Biochemist: The target is a PaREP1 domain-containing protein from the TACK group: MEGRVDIYLSDAEEFLNEAIEEFNNGVKSGDQLKIRDAAEKAWNAVVQATNALIFAFMKKVPASHWERRRLLRELELANQVIAQLGFRDRYSARERNFHELVFYEGIVDINDIKVELDKVRRYINDVKNVIQVISH

The starting nanobody, numbered sequentially along its chain, is: EVQLVESGGGVVQPGGSLRLSCAASGFTVKRHILYWYRQAAGIERELIASILPDGRTIYVDSVKGRFTISRDNSENTMYLQMNSLRAEDTGLYYCATFVRRGGIIVDVWGQGTLVTVSS

The two are predicted to dock like this:
């Protein structure tokens, strides 16, 4: 596994762990600004995991969310298993639900955010597993 | 309607074996990643095994070498063979997946099957 891939995956795990901790603290204290900040950290976890996936298979470093989505499409066209795991649609859903709805628009639903955090954990795990067993 | 139904849980002695089944309806298991989770009392659900659409399998360290995930595409069913069971394996076992419906990703969970490992 490439050293840069390991760094991206480690950063993804760290962002998610911090997001979960900050979310739990925000719920306990009733601090919605903490919950919104947790959502942005969860989104950054997805970004770093996606960077790991792209670098592992394509040796490219995306410079924007647009480029990340474009490279995910290229990767899905080239690899049927990756297409079946739906990383591009999953990336876009996490962007909408965390970055747009919770962080920027301030729409906080505690149960929805718990569900979304579980989806980030699954995303990161699926990325790690695909890199481990399928990468070229 | 998309559904997953687990079966095969029960009470076994340490060192024993169980085979769990996860029957799917409303989608084809062949085209989806499938997961086994377990949940011990007072603990969050833990992902323990996955099977990819191409048949490759992944395990967490605590079950590697003891558990085997498999799938029968003609029966639309996933399995978990659990060998060398330990008290720590006690918990509710869930199968899970997600399906794509018109660009929307829908999570699917079974209701769980209980595994108890006790002497």
């Amino acid at each position: 596994m490439e050293g840069r891939v390991d760094i991206y995956l480690s950063d993804a795990e760290e962002f998610l762990n911090e997001a979960i901790e900050e979310f739990n603290n925000g719920v306990k204290s009733g601090d919605q600004l903490k919950i919104r900040d947790a959502a942005e950290k969860a989104w950054n976890a997805v970004v770093q995991a996606t960077n790991a996936l792209i670098f592992a298979f394509m040796k490219k470093v995306p410079a924007s969310h647009w480029e990340r989505r474009r490279l995910l499409r290229e990767l899905e066209l080239a690899n049927q298993v990756i297409a079946q795991l739906g990383f591009r649609d999953r990336y876009s859903a996490r962007e909408r639900n965390f970055h747009e709805l919770v962080f920027y628009e301030g729409i906080v639903d505690i149960n929805d955010i718990k569900v979304e955090l579980d989806k980030v954990r699954r995303y990161i795990n699926d990325v790690k597993n695909v890199i481990q067993v399928i990468s070229h | 309607e998309v559904q997953l139904v687990e079966s095969g849980g029960g009470v076994v002695q340490p060192g024993g074996s169980l085979r769990l089944s996860c029957a799917a309806s409303g989608f084809t298991v062949k085209r989806h990643i499938l997961y086994w989770y377990r949940q011990a009392a007072g603990i969050e659900r833990e992902l323990i095994a996955s099977i990819l659409p191409d048949g490759r399998t992944i395990y967490v360290d605590s079950v590697k070498g003891r558990f085997t995930i498999s799938r029968d595409n003609s029966e639309n069913t996933m399995y978990l063979q659990m060998n060398s069971l330990r008290a720590e394996d006690t918990g509710l076992y869930y199968c899970a997946t997600f399906v794509r419906r018109g660009g929307i990703i829908v999570d699917v969970w079974g209701q769980g099957t209980l595994v108890t490992v006790s002497s």

Structural biologist: Every structure and binding outcome we discuss is computed rather than measured.

Biochemist: The first design changes R to L at position 100 in the binder's CDR3, where arginine forms a salt bridge with target D89. Is it an improvement over the start?

Structural biologist: No, it's predicted to be a large step backward. No reliable binding pose emerges, probably because leucine has no positive charge to pair with the aspartate.

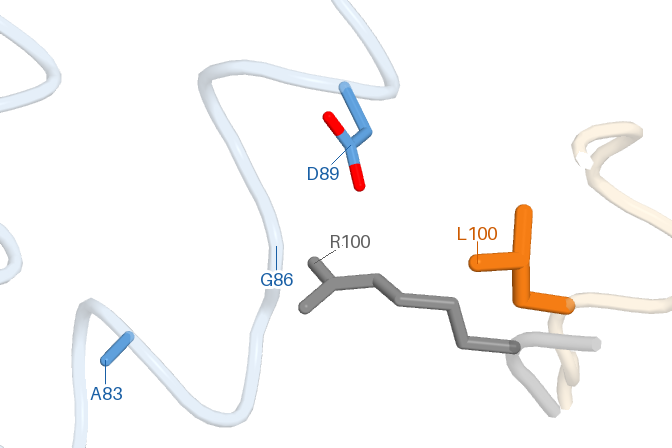
R to L at position 100 is overlaid on the earlier pose, with the old side chain gray, the new one orange, and target A83, G86 and D89 blue. Here and below, any dashes link polar atoms that lie close in one sampled model; the discussion ignores those that don't recur across predictions.

Biochemist: Does R to S at position 100, replacing the same partner of target D89, improve or worsen binding?

Structural biologist: It greatly worsens predicted binding and leaves the binder's placement uncertain. Serine is polar but short and uncharged, so polarity alone seems insufficient.

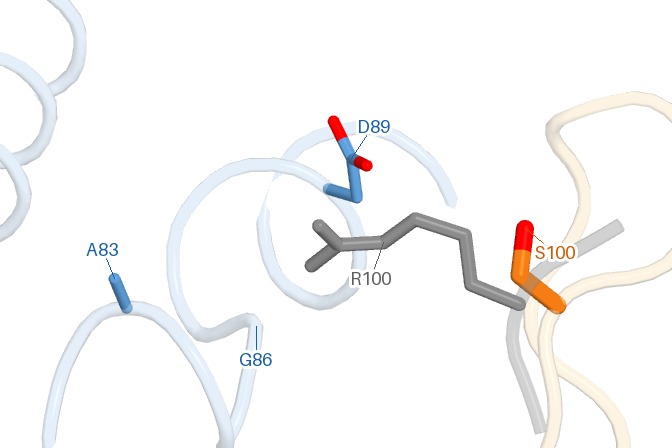
R to S at position 100 is overlaid on the earlier pose beside target A83, G86 and D89.

Biochemist: Binder F98, also in CDR3, rests against target L85 and R90. Is F to N at position 98 bad news?

Structural biologist: Yes, it's bad news for modelled binding. New contacts can't be assigned with confidence, but a small amide probably cannot cover the leucine and the arginine's hydrocarbon stem as the ring does.

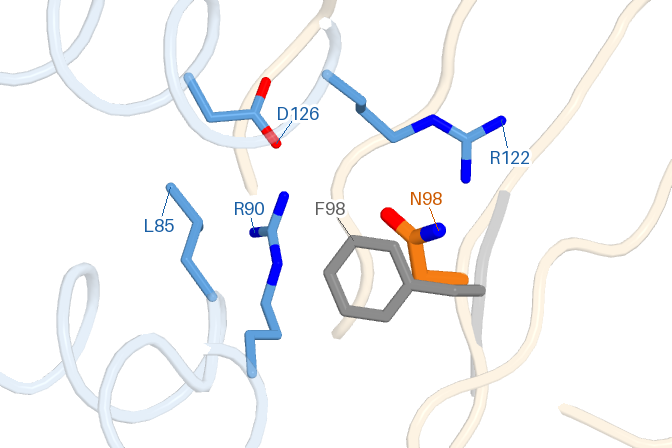
F to N at position 98 is overlaid on the earlier pose beside target L85, R90, R122 and D126.

Biochemist: In CDR3, D107 forms a salt bridge with target R122. Would swapping D to E at position 107 improve our binder?

Structural biologist: No, it's a lateral change in the predictions, so we keep the starting design. Glutamate retains the bridge, which likely explains the tolerance. Elsewhere, binder Y37 trades its hydrogen bond to target R122 for packing, and binder I58 gains contact with target V133. Binder Y35 and P53 lose their packing against target R122 and Q84, respectively, while binder E44 comes near the like-charged target D118.

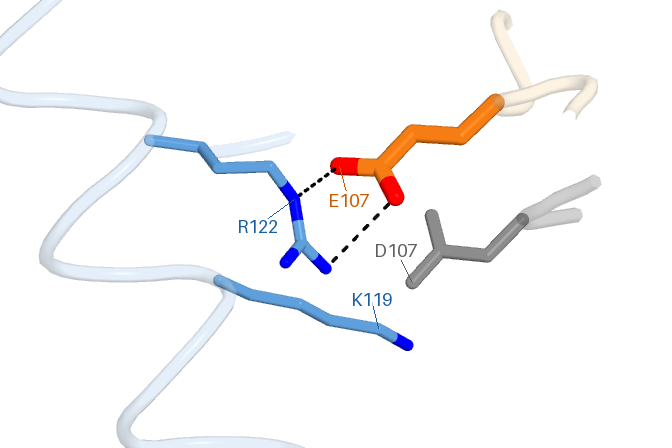
D to E at position 107 is shown with target K119 and R122.

Biochemist: Binder A96, at the base of CDR3, only grazes target R122. Does A to Y at position 96 weaken or strengthen the grip?

Structural biologist: It sharply weakens the predicted grip, with no dependable pose. A bulky ring may crowd the spot where binder Y37 and D107 hold that arginine.

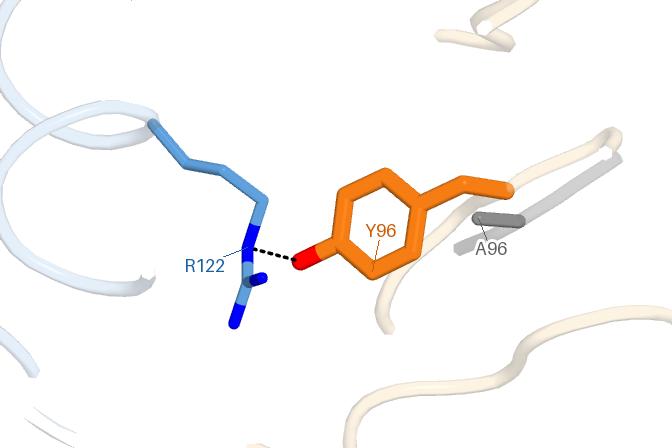
A to Y at position 96 is shown with target R122.

Biochemist: Take F to E at position 98, replacing the ring against target L85 and R90. Is that an improvement over the best design so far?

Structural biologist: No, it's a large computed step backward, and the binder finds no clear seat. Glutamate might seem a match for the arginine, but losing the ring and putting a charge beside leucine probably cost more than any pairing returns.

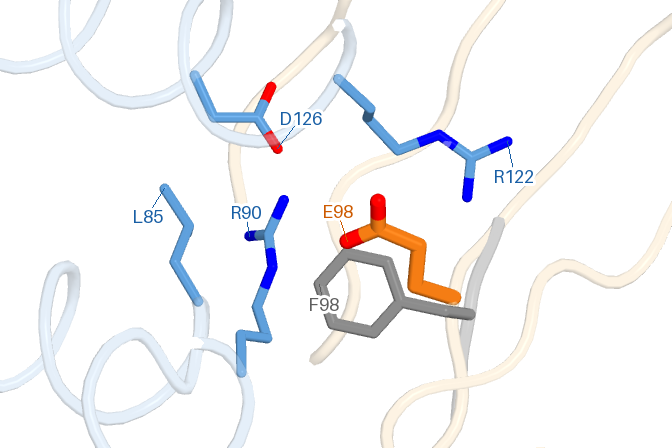
F to E at position 98 is overlaid on the earlier pose beside target L85, R90, R122 and D126.

Biochemist: In CDR2, L52 lies against target L85. Can you tell me whether L to W at position 52 improves or worsens binding?

Structural biologist: It's expected to worsen it severely, and no trustworthy arrangement appears. Tryptophan is hydrophobic too, but likely too large for the space where the two leucines meet.

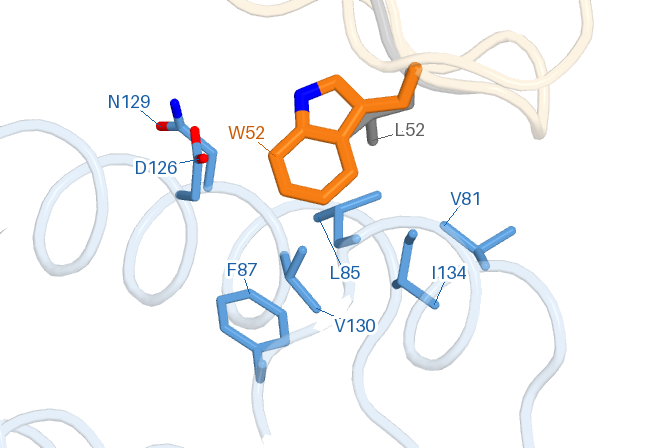
L to W at position 52 is overlaid on the earlier pose among target residues including V81, L85, N129 and I134.

Biochemist: Is D to W at position 107, replacing the acid paired with target R122, bad news for binding?

Structural biologist: Yes, very bad news in the prediction, which leaves the contacts unresolved. Unlike glutamate, tryptophan gives up the negative charge, and its bulk may add to the cost.

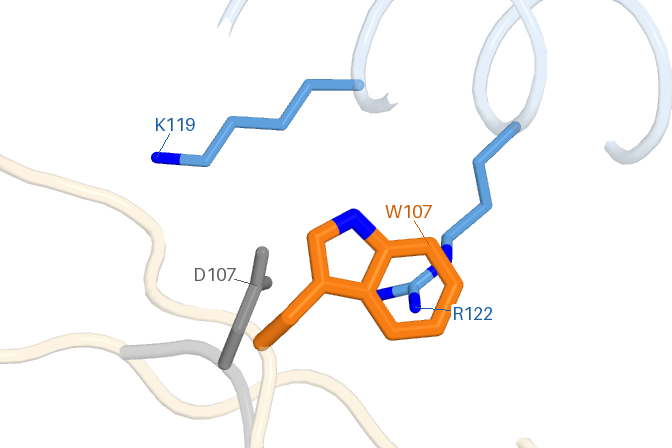
D to W at position 107 is overlaid on the earlier pose beside target K119 and R122.

Biochemist: Would swapping L to Y at position 52, where the binder touches target L85, improve on the best design so far?

Structural biologist: No, it's a predicted setback, with an uncertain pose. The loss is smaller than with tryptophan, which fits a site that prefers a compact hydrophobic side chain to a large ring.

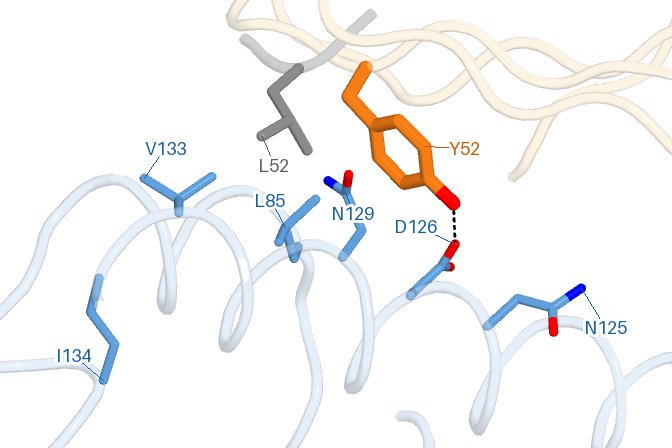
L to Y at position 52 is shown among target residues including L85, N125, D126 and N129.

Biochemist: In CDR1, R31 just brushes target Q84. Does R to K at position 31 weaken or strengthen the grip?

Structural biologist: It strengthens the modelled grip, making this the best design so far. Lysine keeps the positive charge and has the same marginal contact with that glutamine, so the contacts don't explain the gain.

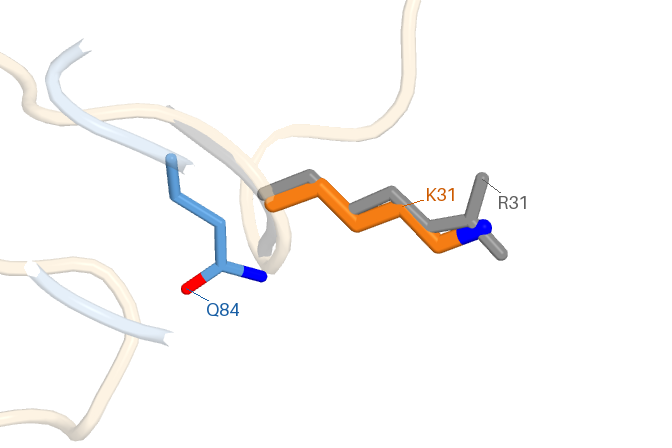
R to K at position 31 is shown with target Q84.

Biochemist: Keeping K31, the next design changes V to T at position 106, a CDR3 site with no consistent target contact. Is it an improvement?

Structural biologist: Yes, a large predicted improvement, and both substitutions carry forward. Threonine makes no consistent contact either, but binder R100 now packs against target G86. Replacing a methyl with a hydroxyl preserves the branched shape while adding polarity, which might help the loop settle, though that is an inference.

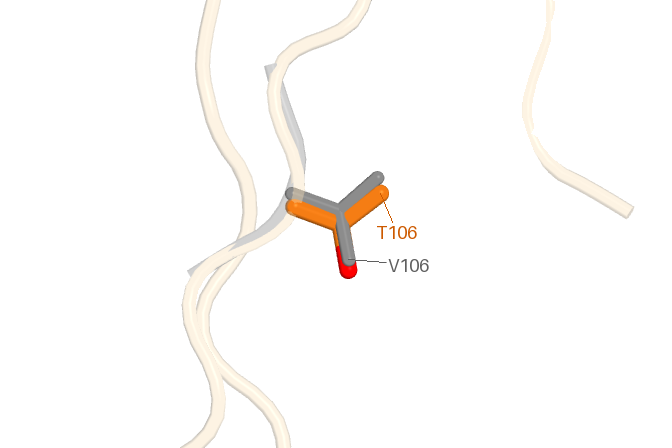
V to T at position 106 is shown, with no target residue near enough to draw.

Biochemist: On that background, does D to Y at position 107, replacing the salt bridge partner of target R122, improve or worsen binding?

Structural biologist: It greatly worsens computed binding, giving no convincing pose. Tyrosine's neutral hydroxyl apparently cannot stand in for a carboxylate. Of the replacements here, only the acidic one holds level.

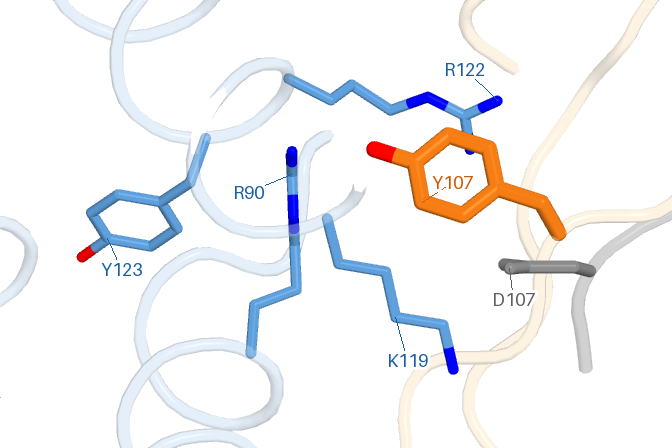
D to Y at position 107 is overlaid on the earlier pose beside target R90, K119, R122 and Y123.

Biochemist: In CDR2, P53 nestles against target Q84 and L85. Is P to Q at position 53 bad news?

Structural biologist: Yes, it's predicted to be very bad news, and the placement becomes unreliable. Proline offers a compact nonpolar surface and restrains the backbone, and a flexible, polar glutamine probably sacrifices both.

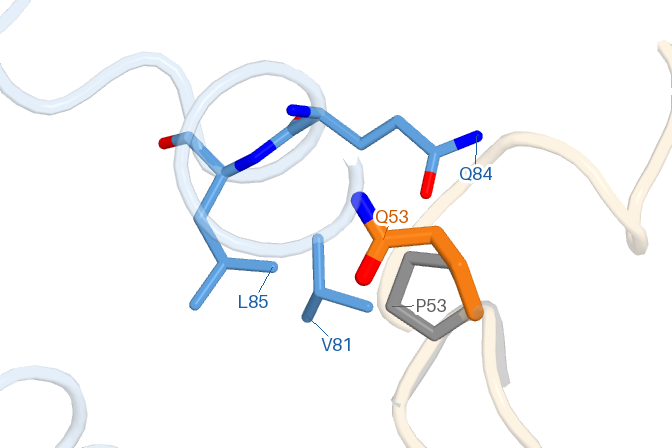
P to Q at position 53 is overlaid on the earlier pose beside target V81, Q84 and L85.

Biochemist: Binder R100 now bridges to target D89, lies against target G86 and hydrogen-bonds to the backbone of target A83. Would swapping R to G at position 100 improve our binder?

Structural biologist: No, it's a major modelled setback, without a well-defined pose. Glycine has no side chain to reach the target and may loosen the loop. As with leucine and serine, the lost salt bridge is a likely cause.

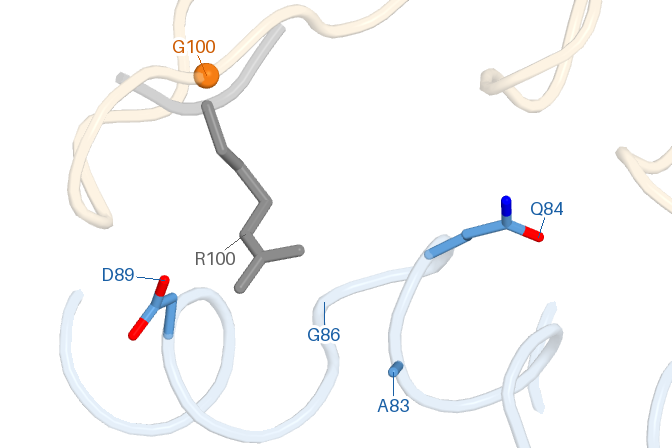
R to G at position 100 is overlaid on the earlier pose beside target A83, Q84, G86 and D89.

Biochemist: In CDR1, I33 presses against target L85. Does I to T at position 33 weaken or strengthen the grip?

Structural biologist: It weakens the expected grip a great deal, and no new contacts can be trusted. Threonine is also branched, but being smaller and more polar, it probably covers that leucine poorly.

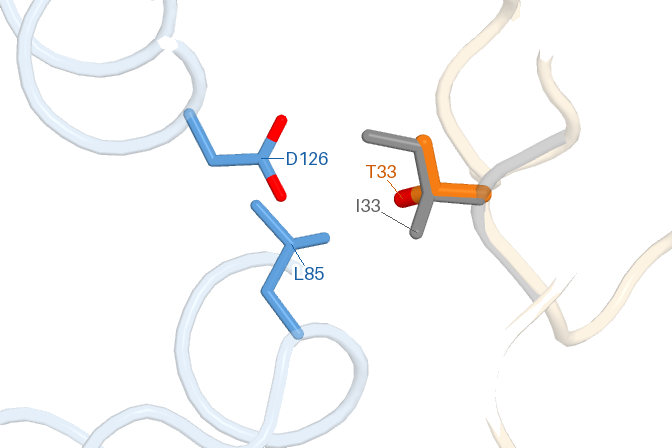
I to T at position 33 is overlaid on the earlier pose beside target L85 and D126.

Biochemist: Which design is best overall?

Structural biologist: The one combining R to K at position 31 with V to T at position 106. Its predicted binding is far better than the start's, and its interface is modelled with moderate confidence.

Its sequence is: EVQLVESGGGVVQPGGSLRLSCAASGFTVKKHILYWYRQAAGIERELIASILPDGRTIYVDSVKGRFTISRDNSENTMYLQMNSLRAEDTGLYYCATFVRRGGIITDVWGQGTLVTVSS

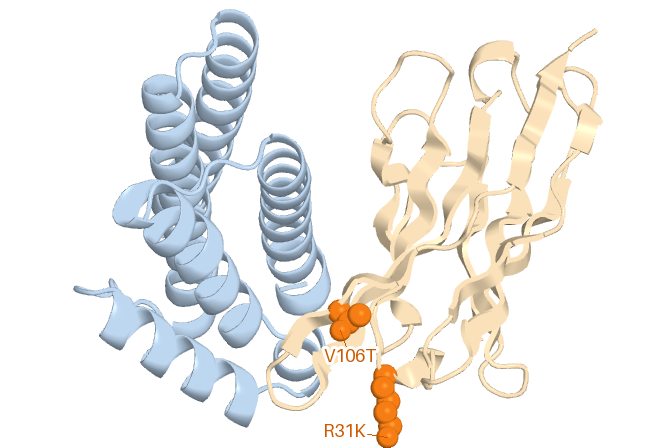
The whole final complex shows the target in pale blue and the binder in pale orange, with binder K31 and T106 as orange spheres.

Biochemist: What does this target want from a binder?

Structural biologist: The predictions favor a closely fitted hydrophobic cluster around L85, on a target helix. All three binder loops contribute: isoleucine at 33, leucine at 52, proline at 53 and phenylalanine at 98. They also favor two salt bridges, with a long, positive arginine at binder position 100 for target D89, and either acid at binder position 107 for target R122.

Binder Y35, Y37 and R56 add modelled hydrogen bonds to the target's D126, R122 and V133 backbone, respectively, though no substitution tests them. Outside the main contacts, lysine at 31 and threonine at 106 are preferred in the binder, for reasons that remain uncertain.

The predictions argue against giving the binder polar replacements at 33, 53 or 98, large rings at 52 or 96, or uncharged residues at 100 or 107.